User: Which surface of this ArsR family transcriptional regulator does the nanobody cover?

Target: MNNQVPSLKEVDRLIHEPSRSIILAILNVIPKADFLYLQRETDLTKGNLTIHLSKLEDAGYIQIEKTYLEKRLLTVCKITNKGRKAFKTYLEQLKQFIDDTK

Starting nanobody: QVQLQESGGGLVQPGGSLRLSCAASGFTFSDYNMRWYRQAPGEEREFVAFITKSGDSTNYADSVKGRFTISRDNGKNTLYLQMNSLKPEDTAVYFCVAQLGFDDFSWGQGTQVTVSS

Advisor: It covers a helical patch bearing the target's acidic Glu57 and Asp58, and neighboring strands carrying Ile64, Lys66 and Thr75. Numbering is sequential along each chain, not by an antibody scheme. All structures and outcomes here are predictions, and real binding may differ.

User: What happens with the binder swaps Ser57 to Arg, Gln99 to Met, Phe102 to Gln and Phe105 to Glu?

Advisor: The mutant ranks worse than the start and has no reliable placement. In CDR3, Phe102 lay against target Phe35, Leu53, Ile64 and Thr75, and Phe105 against Ile64 through Lys66. Making both polar may strip away useful hydrophobic cover.

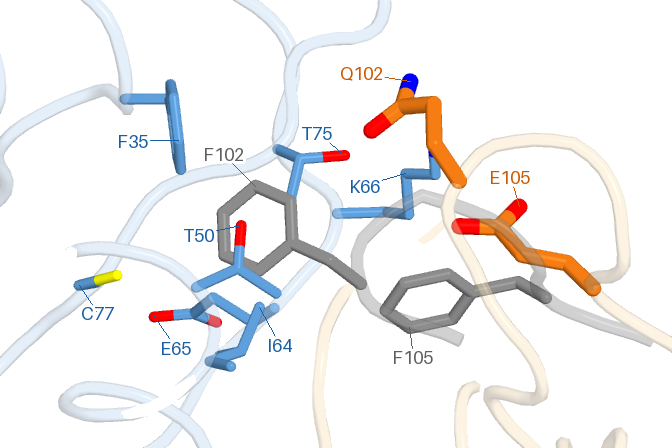
Phe102 to Gln and Phe105 to Glu on the earlier pose near target Phe35 and Ile64, with old side chains gray, new ones orange and target residues blue. Only one of the repeated predictions is pictured each time, with dashes for its possible hydrogen bonds; the discussion ignores those that don't recur across predictions.

User: What about Thr52 to Val and Asp103 to Glu?

Advisor: This pair ranks better and becomes the best design so far. In CDR2, Val52 rests against target Asp58, which threonine only grazed. In CDR3, Glu103 keeps aspartate's salt bridge to target Lys66 and hydrogen bond to Thr75. Closer packing or longer reach could be responsible.

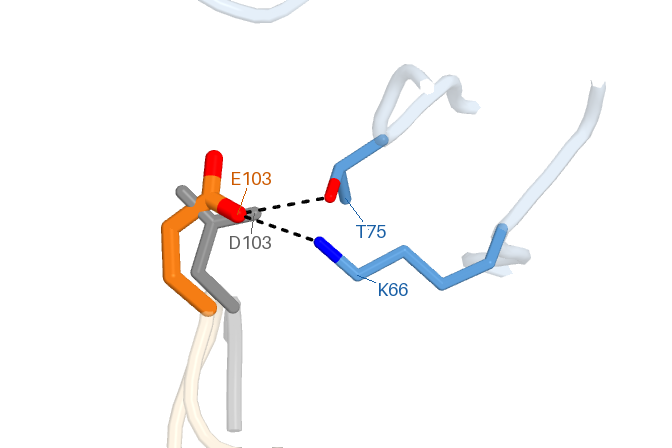
Asp103 to Glu beside target Lys66 and Thr75.

User: On that design, how do Gly55 to Asp, Gln99 to Tyr, Phe102 to His and Phe105 to Trp fare?

Advisor: They are predicted to improve binding, and all four carry forward. The pose shifts. Tyr99 reaches target Thr75 as well as Ile64, while Trp105 covers Ile64 through Lys66 and hydrogen-bonds to Thr75. His102 trades phenylalanine's hydrophobic contacts for contact with target Lys46 and a backbone hydrogen bond with Thr50. Position 55 makes no lasting contact, and binder Arg35 loses its bond to the target's Ile64 backbone. Rings with polar groups may suit this partly polar surface, though no swap is isolated.

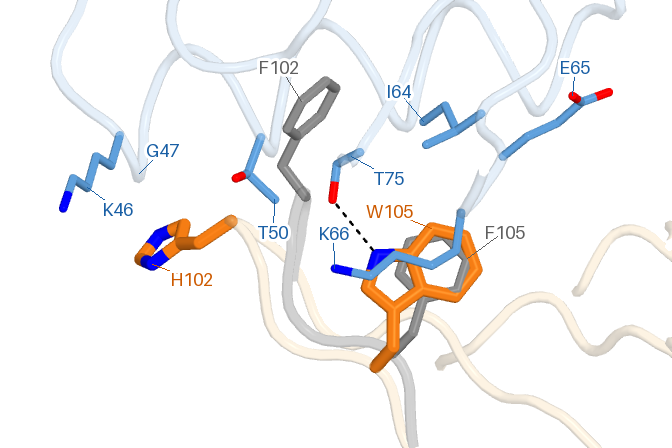
Phe102 to His and Phe105 to Trp near target Lys46, Ile64 and Thr75, with the old binder overlaid on the new pose.

User: And Phe50 to Trp with Trp105 to Phe?

Advisor: That ranks far worse, leaving the pose uncertain. Phenylalanine at 105 cannot donate the hydrogen bond to target Thr75, and tryptophan may crowd the spot where CDR2's Phe50 met target Glu57.

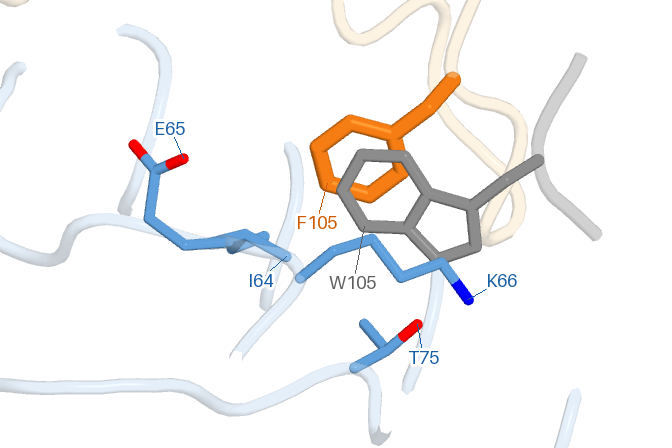
Trp105 to Phe beside target Ile64, Lys66 and Thr75.

User: Suppose Phe50 goes to Arg and Glu103 to Trp?

Advisor: Predicted binding is greatly impaired, with no dependable pose. Arginine might seem suited to target Glu57, but any benefit could be masked, since tryptophan removes the charge that paired with target Lys66.

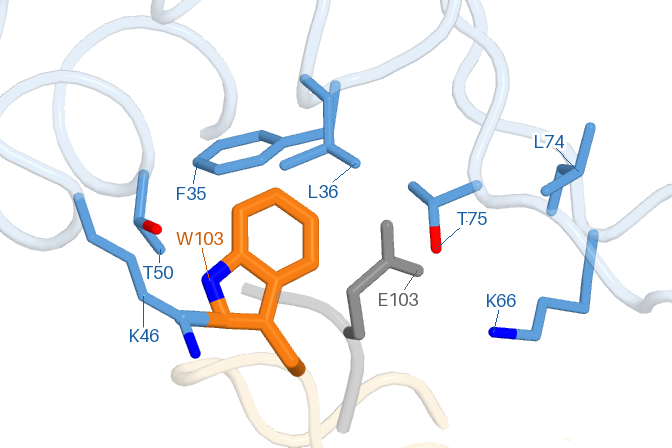
Glu103 to Trp near target Lys66 and Thr75.

User: What of Arg35 to Thr and Glu103 to Pro?

Advisor: The mutant ranks much worse and cannot be placed confidently. It gives up the residues behind two salt bridges, CDR1's Arg35 to target Glu57 and Glu103 to target Lys66. Proline may also distort CDR3.

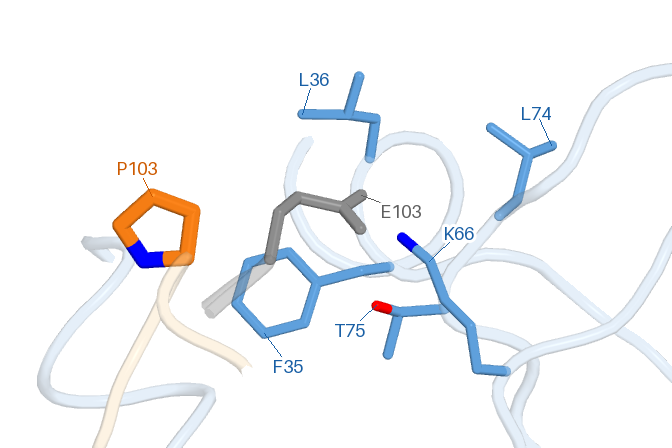
Glu103 to Pro on the earlier pose, near target Lys66 and Thr75.

User: How about Tyr99 to Phe and Gly101 to Ser?

Advisor: These rank far worse. Phe99 still meets target Ile64 and Thr75 and adds Thr50, which Ser101 only brushes, as glycine did. But His102 loses its backbone bond with Thr50, and Glu103 switches from target Lys66 to Lys46. The loop may need the hydroxyl, glycine's flexibility, or both.

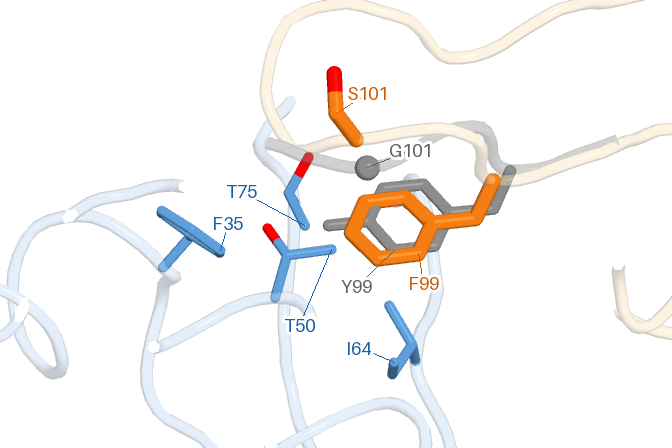
Tyr99 to Phe and Gly101 to Ser near target Thr50, Ile64 and Thr75.

User: What comes of Phe50 to Trp, Val52 to Met, Lys53 to Arg and Trp105 to Asp?

Advisor: Together they are predicted to impair binding severely, and the pose is unresolved. Three larger side chains may crowd CDR2, where Lys53 paired with target Asp58. Aspartate also replaces a broad ring with a negative charge near target Glu65.

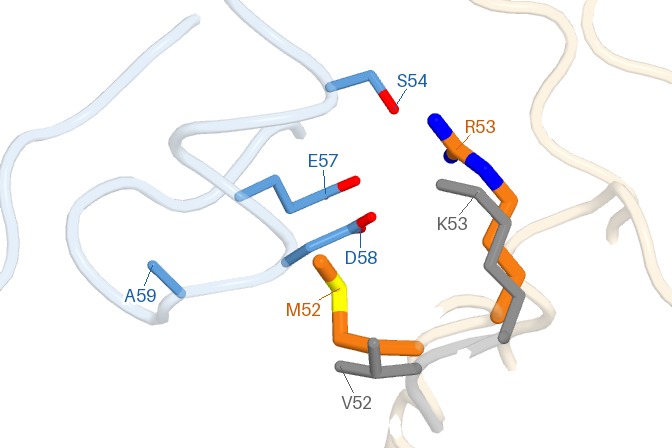
Lys53 to Arg and Val52 to Met on the earlier pose, near target Glu57 and Asp58.

User: And Ser57 to Leu alone?

Advisor: It ranks better, giving a new best design so far. Serine in CDR2 skimmed target Asp58, whereas leucine lightly touches Glu57 through Gly60. Binder Arg35 regains its bond to the target's Ile64 backbone, while Lys53 loses one to target Ser54. Leucine may help seat the loop, though such light contacts explain little.

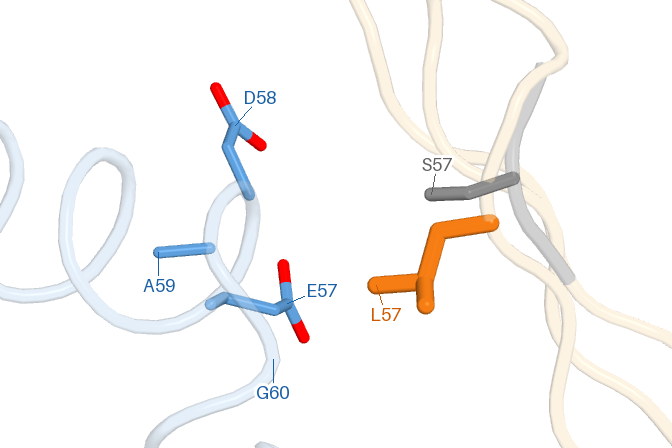
Ser57 to Leu beside target Glu57 through Gly60.

User: From there, what do Arg35 to Pro and His102 to Tyr do?

Advisor: The result ranks far worse, without a trustworthy pose. Proline cannot make arginine's salt bridge and may disturb the nanobody's strand. Tyrosine may also fit poorly where histidine lay against target Phe35 and Lys46.

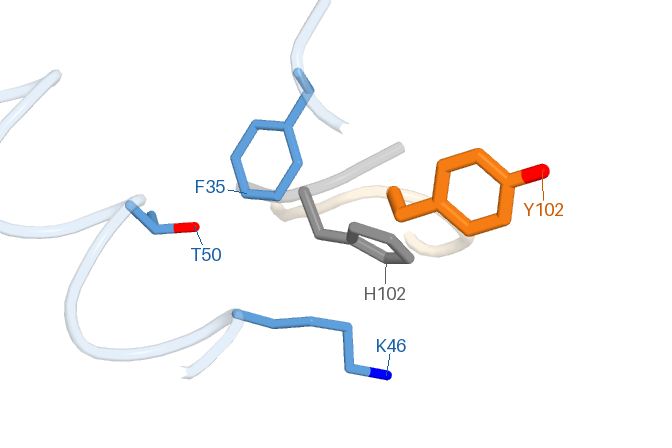
His102 to Tyr on the earlier pose, near target Phe35, Lys46 and Thr50.

User: What about Phe50 to Thr and Leu57 to Phe?

Advisor: This mutant ranks worse. Phe57 settles against target Gly60, and framework Phe47 gains contact with target Gln63 and Glu65. However, the small Thr50 hardly reaches target Glu57, and Trp105 stops packing against target Thr75, losses that may outweigh the gains.

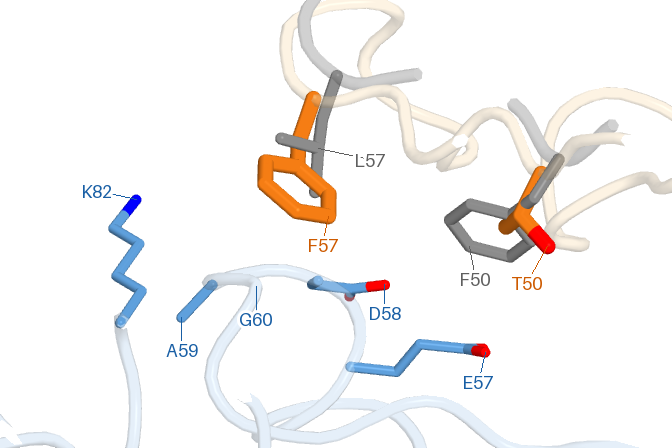
Leu57 to Phe and Phe50 to Thr near target Glu57 and Gly60.

User: And Trp105 to Leu?

Advisor: A large drop in binding is predicted, and no pose is convincing. Leucine is hydrophobic, but it probably cannot span target Ile64 through Lys66, and it cannot replace the ring's hydrogen bond to Thr75.

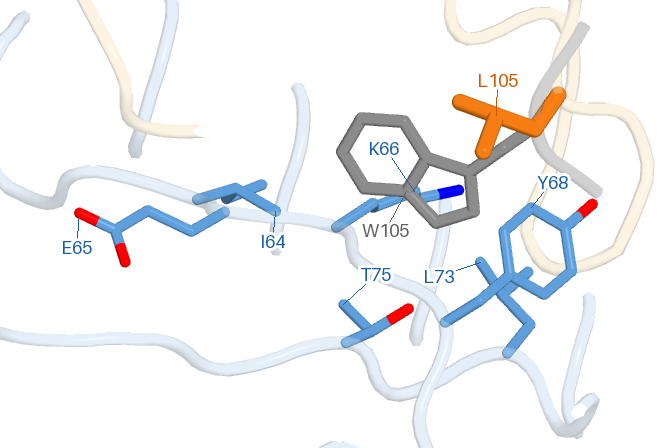
Trp105 to Leu near target Ile64, Lys66 and Thr75.

User: How do Arg35 to Lys, Phe50 to Val, Leu57 to Phe and Asn59 to Ser fare?

Advisor: They rank far worse. Lys35 keeps both of arginine's interactions, Phe57 meets target Gly60, and Ser59 hydrogen-bonds to target Gln63, which asparagine only grazed. Val50 makes scant contact with target Glu57, again hinting that a ring belongs there, but the contacts leave the size of the drop unexplained.

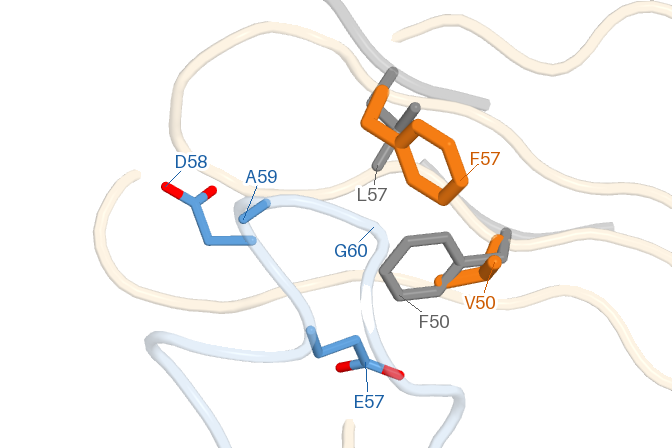
Leu57 to Phe and Phe50 to Val near target Glu57 and Gly60.

User: What does Arg35 to Asn do?

Advisor: It is predicted to impair binding sharply, and the placement becomes unreliable. Short, neutral asparagine probably cannot link target Glu57 and the Ile64 backbone as arginine does.

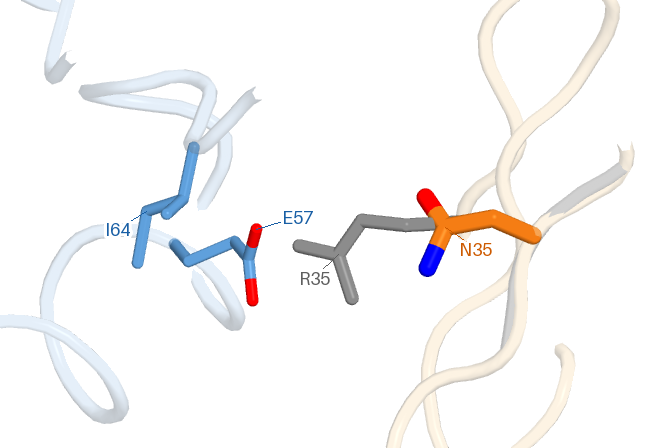
Arg35 to Asn on the earlier pose, near target Glu57 and Ile64.

User: And Tyr99 to Arg?

Advisor: This one ranks much worse. Arginine keeps contact with target Ile64 but not Thr75. Trp105 also loses its packing against Thr75, and His102 its backbone bond with target Thr50. Despite new contacts at target Gly60 and Gln63, CDR3 seems to need tyrosine's support.

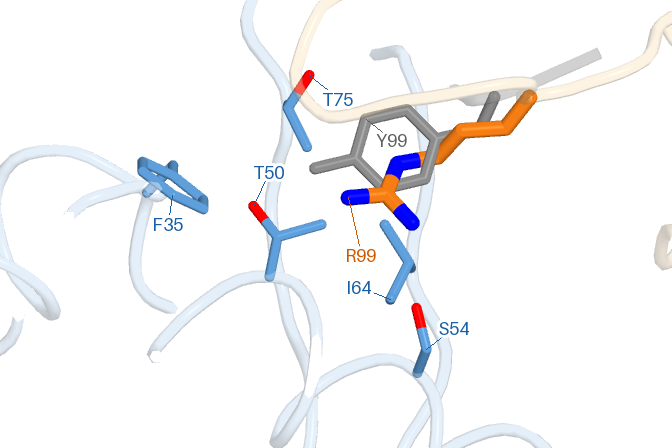
Tyr99 to Arg near target Thr50, Ile64 and Thr75.

User: What happens with Arg35 to Ile and Lys53 to Thr?

Advisor: The pair ranks far worse, with no credible pose. It removes the positive charges facing target Glu57 and Asp58, likely leaving that acidic patch without charge partners.

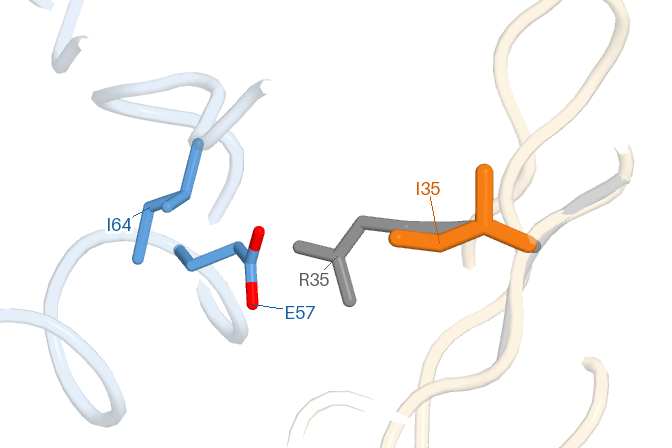
Arg35 to Ile on the earlier pose, near target Glu57 and Ile64.

User: How about Tyr99 to Asn and Gly101 to Thr?

Advisor: Predicted binding suffers greatly. Asn99 leaves target Ile64 and Thr75 and only brushes Glu57, while Thr101 has no stable contact. Glu103 turns from target Lys66 to Lys46, and both it and Trp105 lose hydrogen bonds to Thr75. Both mutants that replace Gly101 switch lysines, suggesting glycine shapes the loop, though both also change Tyr99.

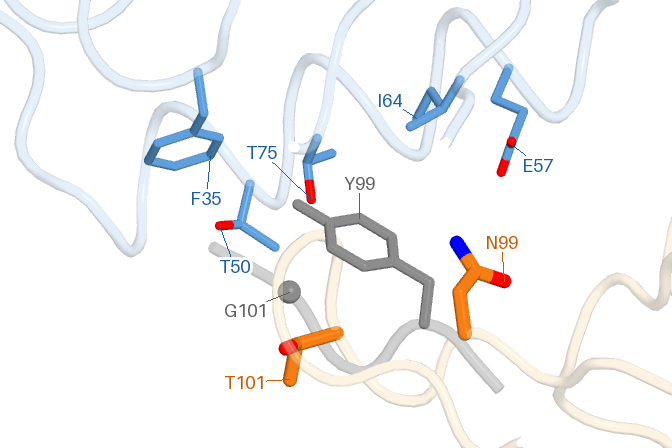
Tyr99 to Asn and Gly101 to Thr near target Glu57, Ile64 and Thr75.

User: Which design is best overall?

Advisor: The one carrying Thr52 to Val, Gly55 to Asp, Ser57 to Leu, Gln99 to Tyr, Phe102 to His, Asp103 to Glu and Phe105 to Trp. It ranks far better than the start, with a confidently predicted interface.

Final nanobody: QVQLQESGGGLVQPGGSLRLSCAASGFTFSDYNMRWYRQAPGEEREFVAFIVKSDDLTNYADSVKGRFTISRDNGKNTLYLQMNSLKPEDTAVYFCVAYLGHEDWSWGQGTQVTVSS

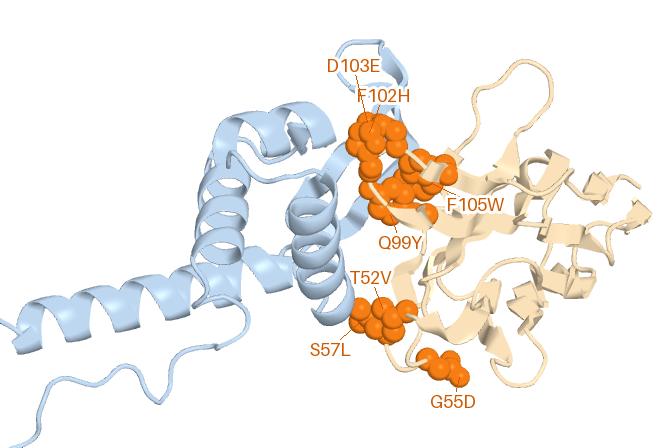
The final complex, with the target pale blue, the binder pale orange and side chains that differ from the start as orange spheres.

User: So what does this target want from a binder?

Advisor: At the target's acidic Glu57 and Asp58, the predictions favor long, positive side chains, binder Arg35 and Lys53, alongside hydrogen-bonding Asn33 and nonpolar Phe50, Val52 and Leu57. Across target Ile64, Lys66 and Thr75, they favor the polar-tipped rings of Tyr99 and Trp105, with Glu103 pairing with Lys66. Binder His102 lies against target Phe35 and Lys46, and framework Tyr37, Glu44 and Trp107 complete the contact around target Lys66 and Tyr68.

Single swaps argue most directly against a short, neutral residue at binder position 35, arginine at 99 and leucine at 105. Less certainly, since these came in combinations, the predictions disfavor replacing Phe50 or Gly101 and removing the charge at 103.